Researcher: The target is the regulatory protein GemA from Bacteroidales, with this sequence: MMEQKTKKPISKSLIKRLHIIYSAQGIDDEQKRAILLDLTDGRTNTTKELTYSEAMYLCGYLNGAKKENQDLTITEREIRRRRSAVLKRVQRIGIDTTDWGAVNAFCLDTRIAGKKFRELDGEELLLLIPKLESILKKKEDGGY

The starting design is a minibinder of 64 residues: SPADQTEALVLPFRIAAKFKRLFRRAGVGPGETERLIARIDRRAKQMSLQELKELVAILDRALA

Modelled complex:
Amino acid sequence: MMEQKTKKPISKSLIKRLHIIYSAQGIDDEQKRAILLDLTDGRTNTTKELTYSEAMYLCGYLNGAKKENQDLTITEREIRRRRSAVLKRVQRIGIDTTDWGAVNAFCLDTRIAGKKFRELDGEELLLLIPKLESILKKKEDGGY
Amino acid sequence: SPADQTEALVLPFRIAAKFKRLFRRAGVGPGETERLIARIDRRAKQMSLQELKELVAILDRALA
């Protein structure tokens, strides 16, 4: 009784979203039923009978597998966020971020990145964040 | 092929779900299960389609 009251039911919009994903990925009814039975430990083979949590997990898994081909806008937003985060910290270090020559010279240092800022991919941008934080912490702590 | 491509997408998910059922039967706690499932999912995504099919068959026998 108590567990059922705390579980969030699936919404109609999420049911619709899952059916769009099934169709887009070529998942036929037999495959769908097998997925749902495995996901729910034998409880149901029907999308509308999933809990919200089960449906969100399935949706995230199937969308993640197609990310390379269809989520360019999300990827672009994430790259832009990472670039902004890096540039903000470069600016706090004291580099004029309106001067791309200065930004690139900083990034070319092998202790920083070993490449120009625009050449950094999303993983490299992410890995730079803790390096820049360490530099900032030393600057703030030692006044140097 | 499209059918093989779809199956390569689907089987890693089903394998992870089947392992979760085995861990539950074995009394593995939810936190440890989550960590084990994450590792299994990463490994399954690196497996060939034939290896995935063989593993599904093994898991189905174990769950029977």

Where do they meet?

Modeller: All the structures and binding outcomes here are computed predictions, and none is a measurement. The site is mostly helical. The target's Ile27, Ile35, Leu39, Tyr57, Leu58, Tyr61 and Leu62 form a nonpolar surface beside its acidic Asp38 and Asp41.

The binder's first helix lays Thr6, Leu9, Val10 and Phe13 on that surface. Its Ala17 rests on target Asp38, while its Arg14, Lys18, Arg21 and Arg24 form salt bridges with the two acids. From the second helix, the binder's own Asp41 and Lys45 touch target Tyr61.

Researcher: What does the replacement A17K do, in the first helix?

Modeller: It is expected to hurt badly, so the starting design remains the running best. The small alanine sits against target Asp38, whereas the lysine mutant has no reliable placement on the target. A long, charged side chain may be hard to fit among these particular neighbours, but there are no contacts to confirm that.

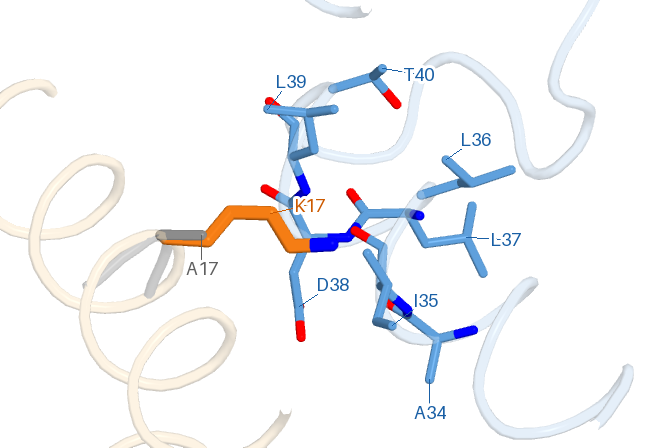
A17K laid onto the earlier pose, with the old side chain gray, the new one orange and target residues, including Asp38 and Leu39, blue. Each close-up shows one of several predicted models, with close polar atoms joined by dashes; only those that persist from model to model count as bonds in the text.

Researcher: What about Q5R in the first helix with D41E in the second?

Modeller: The pair is expected to help, and both enter the running best. Binder Gln5 has no stable contact, and Arg5 only grazes target Asn69. Binder Glu41, one carbon longer than aspartate, still leans on target Tyr61 but gives up the hydrogen bond to it. The binder shifts, and its backbone hydrogen bond to that tyrosine passes from Phe13 to Leu9. This mutant alone cannot divide the credit.

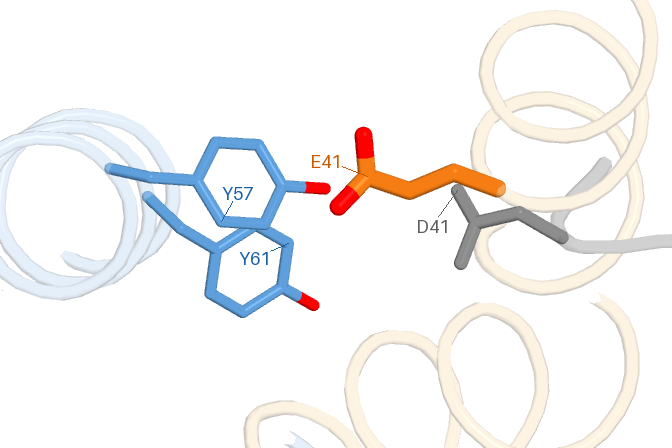
D41E beside target Tyr57 and Tyr61.

Researcher: And F13M combined with A17K?

Modeller: Little change is expected, so neither is kept. In a shifted pose, binder Met13 lacks the phenylalanine's contacts with target Ile35 and Leu58. Binder Lys17 hydrogen-bonds to the backbone of target Asp38 and Leu39 and pairs with target Asp41, while binder Thr6 loses its contacts. Gains and losses may cancel. Lysine can evidently fit at position 17 in some settings, perhaps aided by a flexible neighbour.

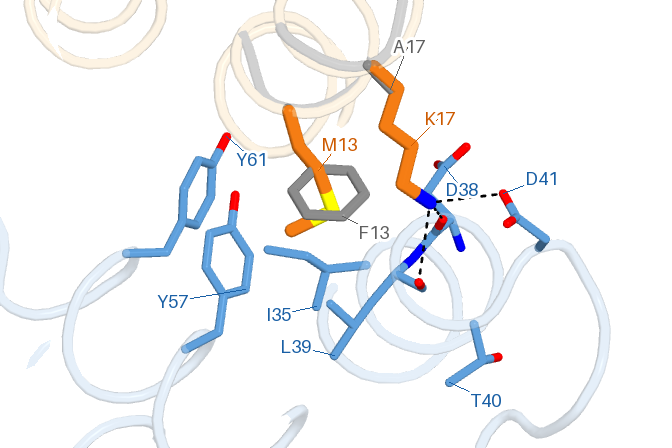
F13M and A17K near target Asp38, Leu39, Asp41 and Tyr61, with the old binder laid onto the new pose.

Researcher: How does A17M fare?

Modeller: It is expected to help greatly, and it joins the running best. Alanine reaches only target Asp38. With a shift in pose, methionine also lies against target Leu39 and Tyr57. Its long, uncharged side chain probably extends the nonpolar patch that binder Phe13 forms one helical turn away.

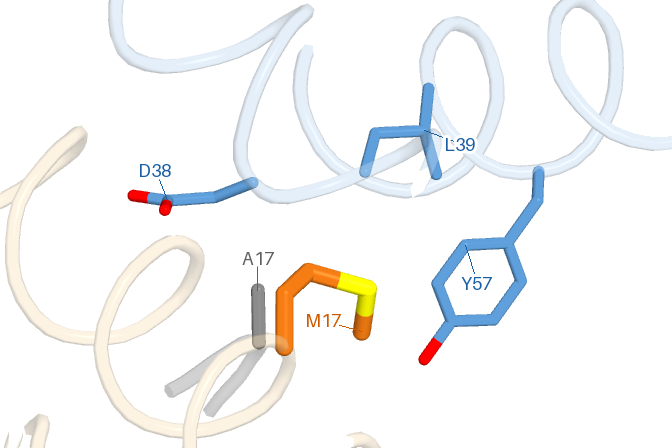
A17M with target Asp38, Leu39 and Tyr57.

Researcher: Suppose the first helix takes T6V and R21M.

Modeller: The expected effect is about neutral, and the running best stands. Binder Val6 lacks threonine's hydroxyl and its hydrogen bond to the backbone of target Gln25, but touches target Gly26 and Ile27. Binder Met21 lies against target Asp38 and Asp41 without arginine's salt bridge to the latter. Packing seems able to stand in for these two polar links.

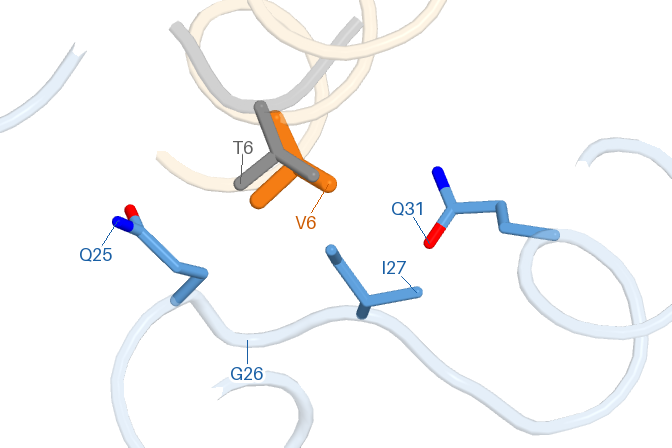
T6V near target Gln25, Gly26 and Ile27.

Researcher: What if E41D restores the binder's original aspartate?

Modeller: That is expected to hurt, so Glu41 stays. Aspartate regains its hydrogen bond to target Tyr61, but the binder moves, and its Leu9 loses both packing and a backbone hydrogen bond to that residue. This suggests that glutamate contributes to the earlier gain, perhaps through the pose it allows. Restoring a hydrogen bond need not improve an interface.

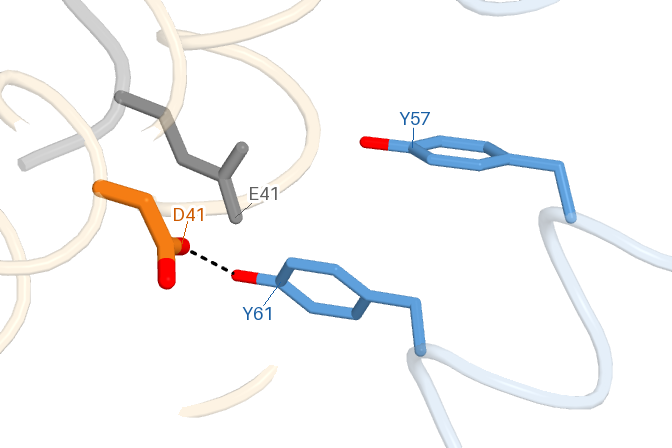
E41D beside target Tyr57 and Tyr61.

Researcher: Does E7Q matter?

Modeller: It is expected to make no real difference and is not adopted. Glutamate and glutamine at this first-helix position both just brush target Gln31, so the charge probably has little to act on.

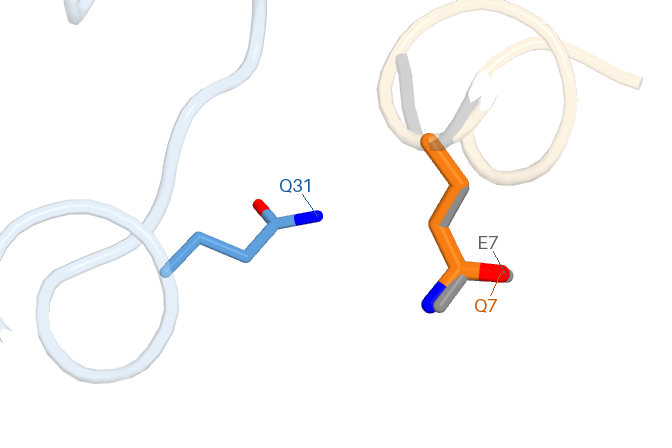
E7Q next to target Gln31.

Researcher: What comes of L9I with R14K?

Modeller: Together they are expected to hurt severely, and both are dropped. Binder Leu9 nestles among target Gln25, Tyr61, Leu62 and Ala65. Isoleucine, which branches closer to the backbone, retains only the Ala65 packing and the backbone hydrogen bond to Tyr61. Binder Lys14 touches target Asp38, but lacks arginine's salt bridge there and its contacts with target Ala34 and Ile35. Either loss could be responsible, although both replacements look conservative.

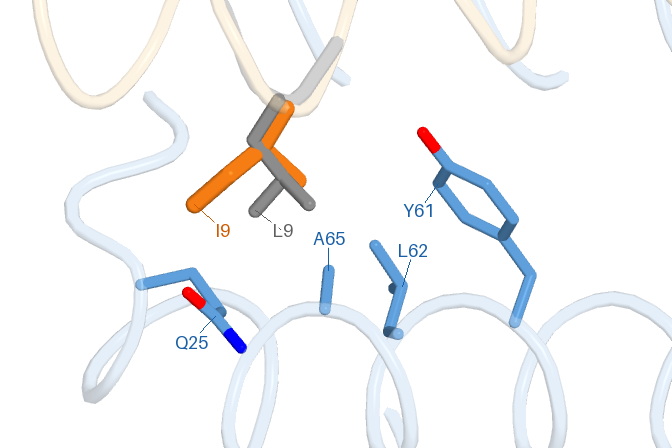
L9I among target Gln25, Tyr61, Leu62 and Ala65.

Researcher: And F13V on its own?

Modeller: This replacement is expected to hurt a great deal, so Phe13 stays. Its ring spans target Ile35, Leu39, Tyr57, Leu58 and Tyr61, while valine reaches just the two tyrosines. Binder Leu9 also stops packing against Tyr61. Valine is nonpolar but probably too short to fill the centre of the site.

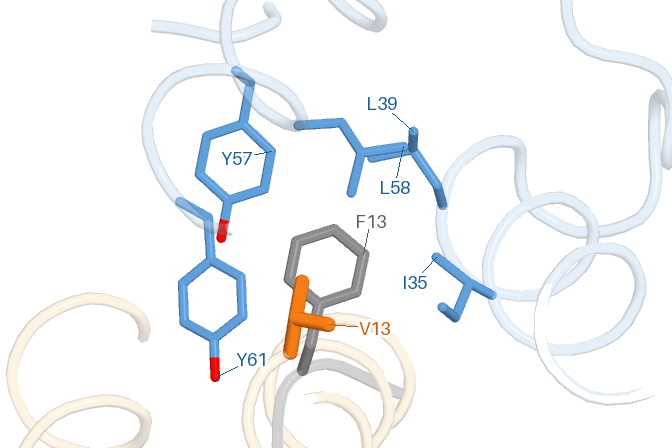
F13V with target Ile35, Leu39, Tyr57, Leu58 and Tyr61.

Researcher: How about L9M and P12G?

Modeller: They are expected neither to help nor to hurt, and the running best is unchanged. Binder Met9 keeps all of leucine's partners and adds target Ile27, suggesting that a flexible nonpolar chain can serve here. Binder Gly12, like proline, only skims target Tyr61. As the pose shifts, the first helix gains some contacts and binder Lys45 leaves that tyrosine.

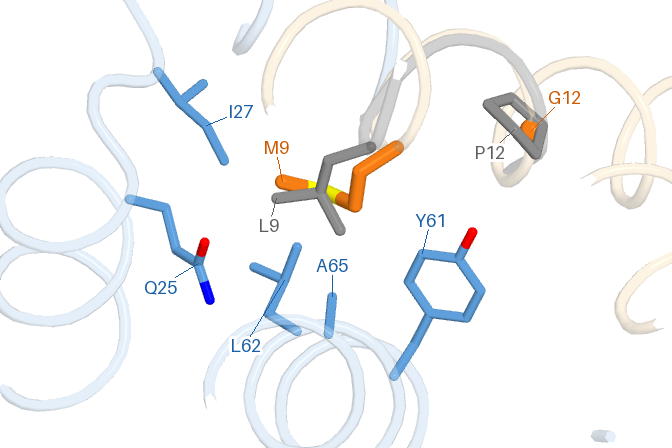
L9M and P12G near target Gln25, Ile27, Tyr61 and Leu62.

Researcher: What does P12R do?

Modeller: No appreciable change is expected, so it is set aside. Despite its length, arginine makes only glancing contact with target Tyr61, as proline does. The binder shifts, gaining contacts with target Gly26 and Gln31 while its Glu41 and Lys45 come away from Tyr61, apparently an even trade.

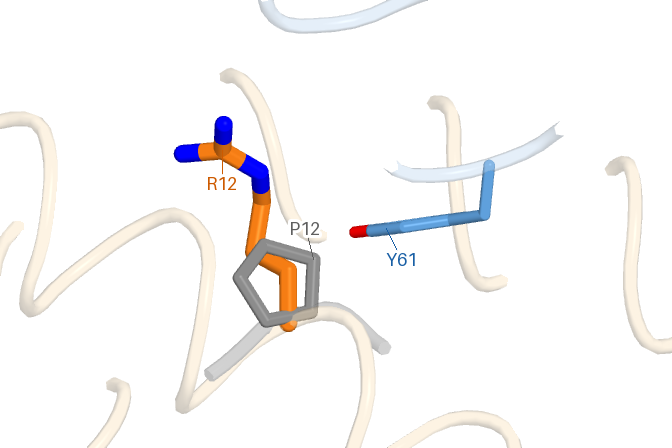
P12R beside target Tyr61.

Researcher: Take R14P together with K18R.

Modeller: This mutant is expected to hurt badly and is discarded. Binder Arg14 and Lys18 both form salt bridges with target Asp38, but the mutant cannot be placed with any certainty. Proline within a helix removes a backbone hydrogen bond, and here a charge too. That makes it the likelier culprit, though the two replacements are not separated.

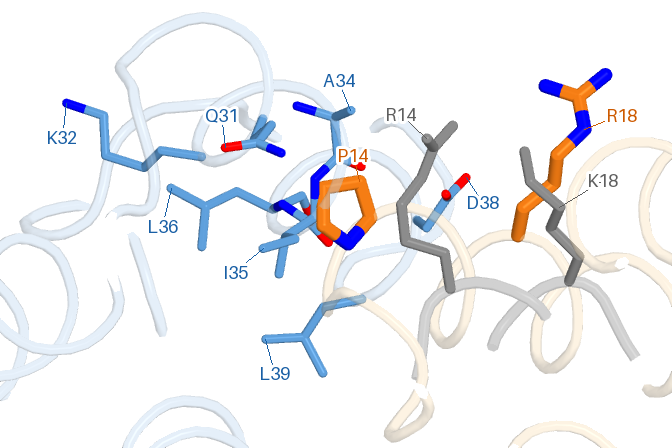
R14P and K18R laid onto the earlier pose, near target Ala34, Ile35 and Asp38.

Researcher: What about R14H with K20Y?

Modeller: They are expected to hurt greatly, so neither is carried forward. Binder His14 still lies on target Ala34 and Ile35, but offers target Asp38 a hydrogen bond in place of a salt bridge. Binder Tyr20 reaches target Met1, whereas lysine has no lasting partner. Binder Leu9 and Lys18 lose packing, although Arg21 gains bonds to Asp38. Mostly uncharged histidine may suit this acid less well, but the tyrosine could share the blame.

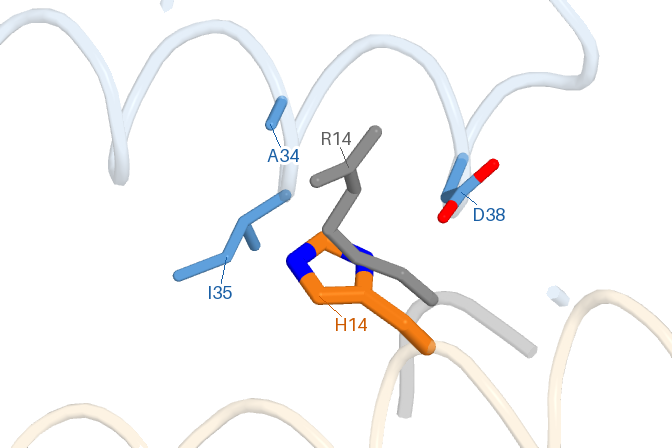
R14H with target Ala34, Ile35 and Asp38.

Researcher: And M17A, with P30E in the second helix?

Modeller: Those replacements are expected to hurt heavily, and the running best holds. Binder Ala17 loses target Leu39 and Tyr57, and the pose shifts. Binder Glu30 comes close to target Glu3, a like charge, and new contacts with target Leu127 and Ile129 do not make up the difference. The result agrees with the benefit of A17M alone, though repulsion may add to the cost.

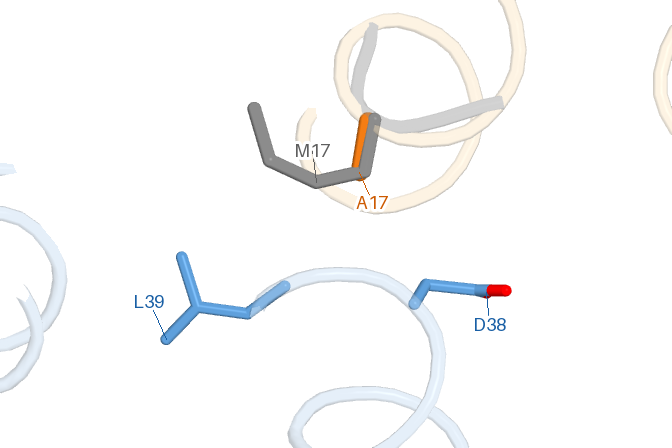
M17A near target Asp38 and Leu39, with the old binder laid onto the new pose.

Researcher: How does R14K fare alongside E34A?

Modeller: The combination is expected to hurt and is not kept. Binder Lys14 touches target Ile35 and Asp38 in a shifted pose, but the salt bridge and the contact with target Ala34 are gone. Binder position 34, in the second helix, has no consistent contact either way, so suspicion falls on the lysine. Arginine's broad charged tip may reach the acid while its stem covers the nonpolar neighbours.

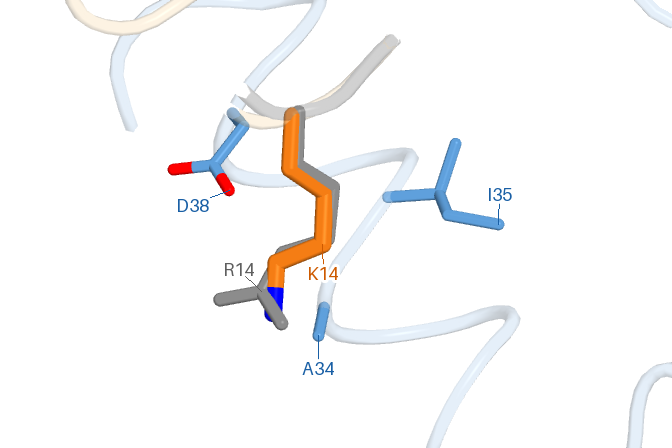
R14K by target Ala34, Ile35 and Asp38, with the old binder laid onto the new pose.

Researcher: What happens with R5A and K18Q?

Modeller: They are expected to leave things much as they are, so the running best stays. Neither residue at binder position 5 holds a steady contact here. Binder Gln18 still rests on target Asp38 without a salt bridge, and binder Arg21 picks one up with that acid, which may compensate.

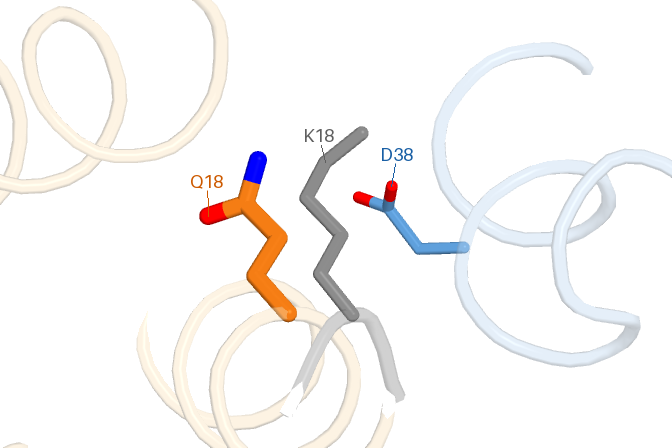
K18Q beside target Asp38.

Researcher: And P12R paired with A16L?

Modeller: This pair is expected to help, and the mutant becomes the running best. Binder Arg12 and Leu16 each only graze target Tyr61, where Ala16 has no regular contact. Binder Val10 and Arg14 gain packing and Phe13 gains a backbone hydrogen bond to Tyr61, while Glu41 and Lys45 lose their contacts with it. Since P12R alone is neutral, Leu16 seems to matter, by itself or with Arg12. Its faint contact does not explain the gain.

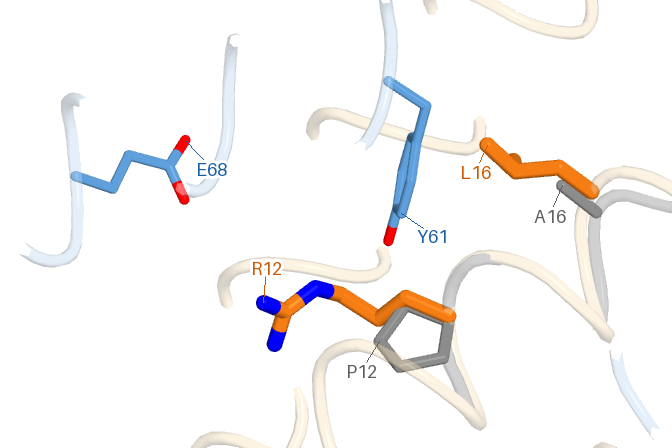
P12R and A16L near target Tyr61 and Glu68.

Researcher: Which design is best overall?

Modeller: The one carrying Q5R, P12R, A16L, A17M and D41E. It is predicted to be far better than the start, with a confidently modelled interface. Its sequence is: SPADRTEALVLRFRILMKFKRLFRRAGVGPGETERLIARIERRAKQMSLQELKELVAILDRALA

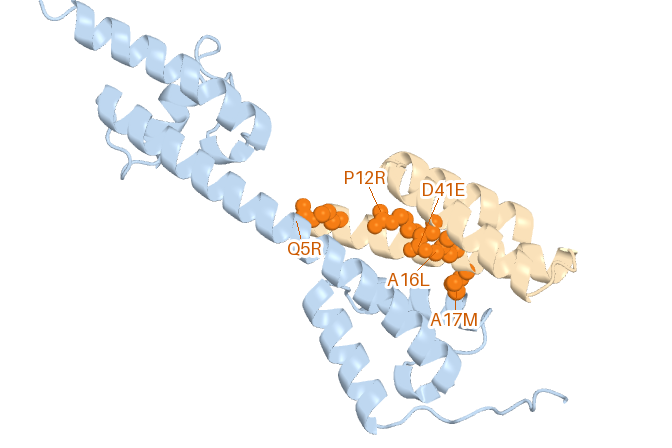
The whole final complex, with the target pale blue, the binder pale orange and side chains that differ from the start as orange spheres.

Researcher: So what does this target want from a binder?

Modeller: The predictions favor a helix whose positions 9, 13 and 17 cover the target's nonpolar surface. That means leucine or methionine at 9, a large side chain such as phenylalanine at 13, and methionine at 17 to reach target Leu39 and Tyr57. They favor arginine at 14, which combines packing on target Ala34 and Ile35 with a salt bridge to Asp38. Glutamate is preferred to aspartate at binder position 41, and Leu16 with Arg12 adds a further gain.

Binder Lys18, Arg21 and Arg24 complement the target's acids, though mutants lacking the charge at either 18 or 21 hold level. Binder positions 5, 6, 7 and 12 also tolerate change. The predictions argue against small side chains at 13 or 17 and, less directly because they come paired with other replacements, against isoleucine at 9 and lysine, histidine or proline at 14.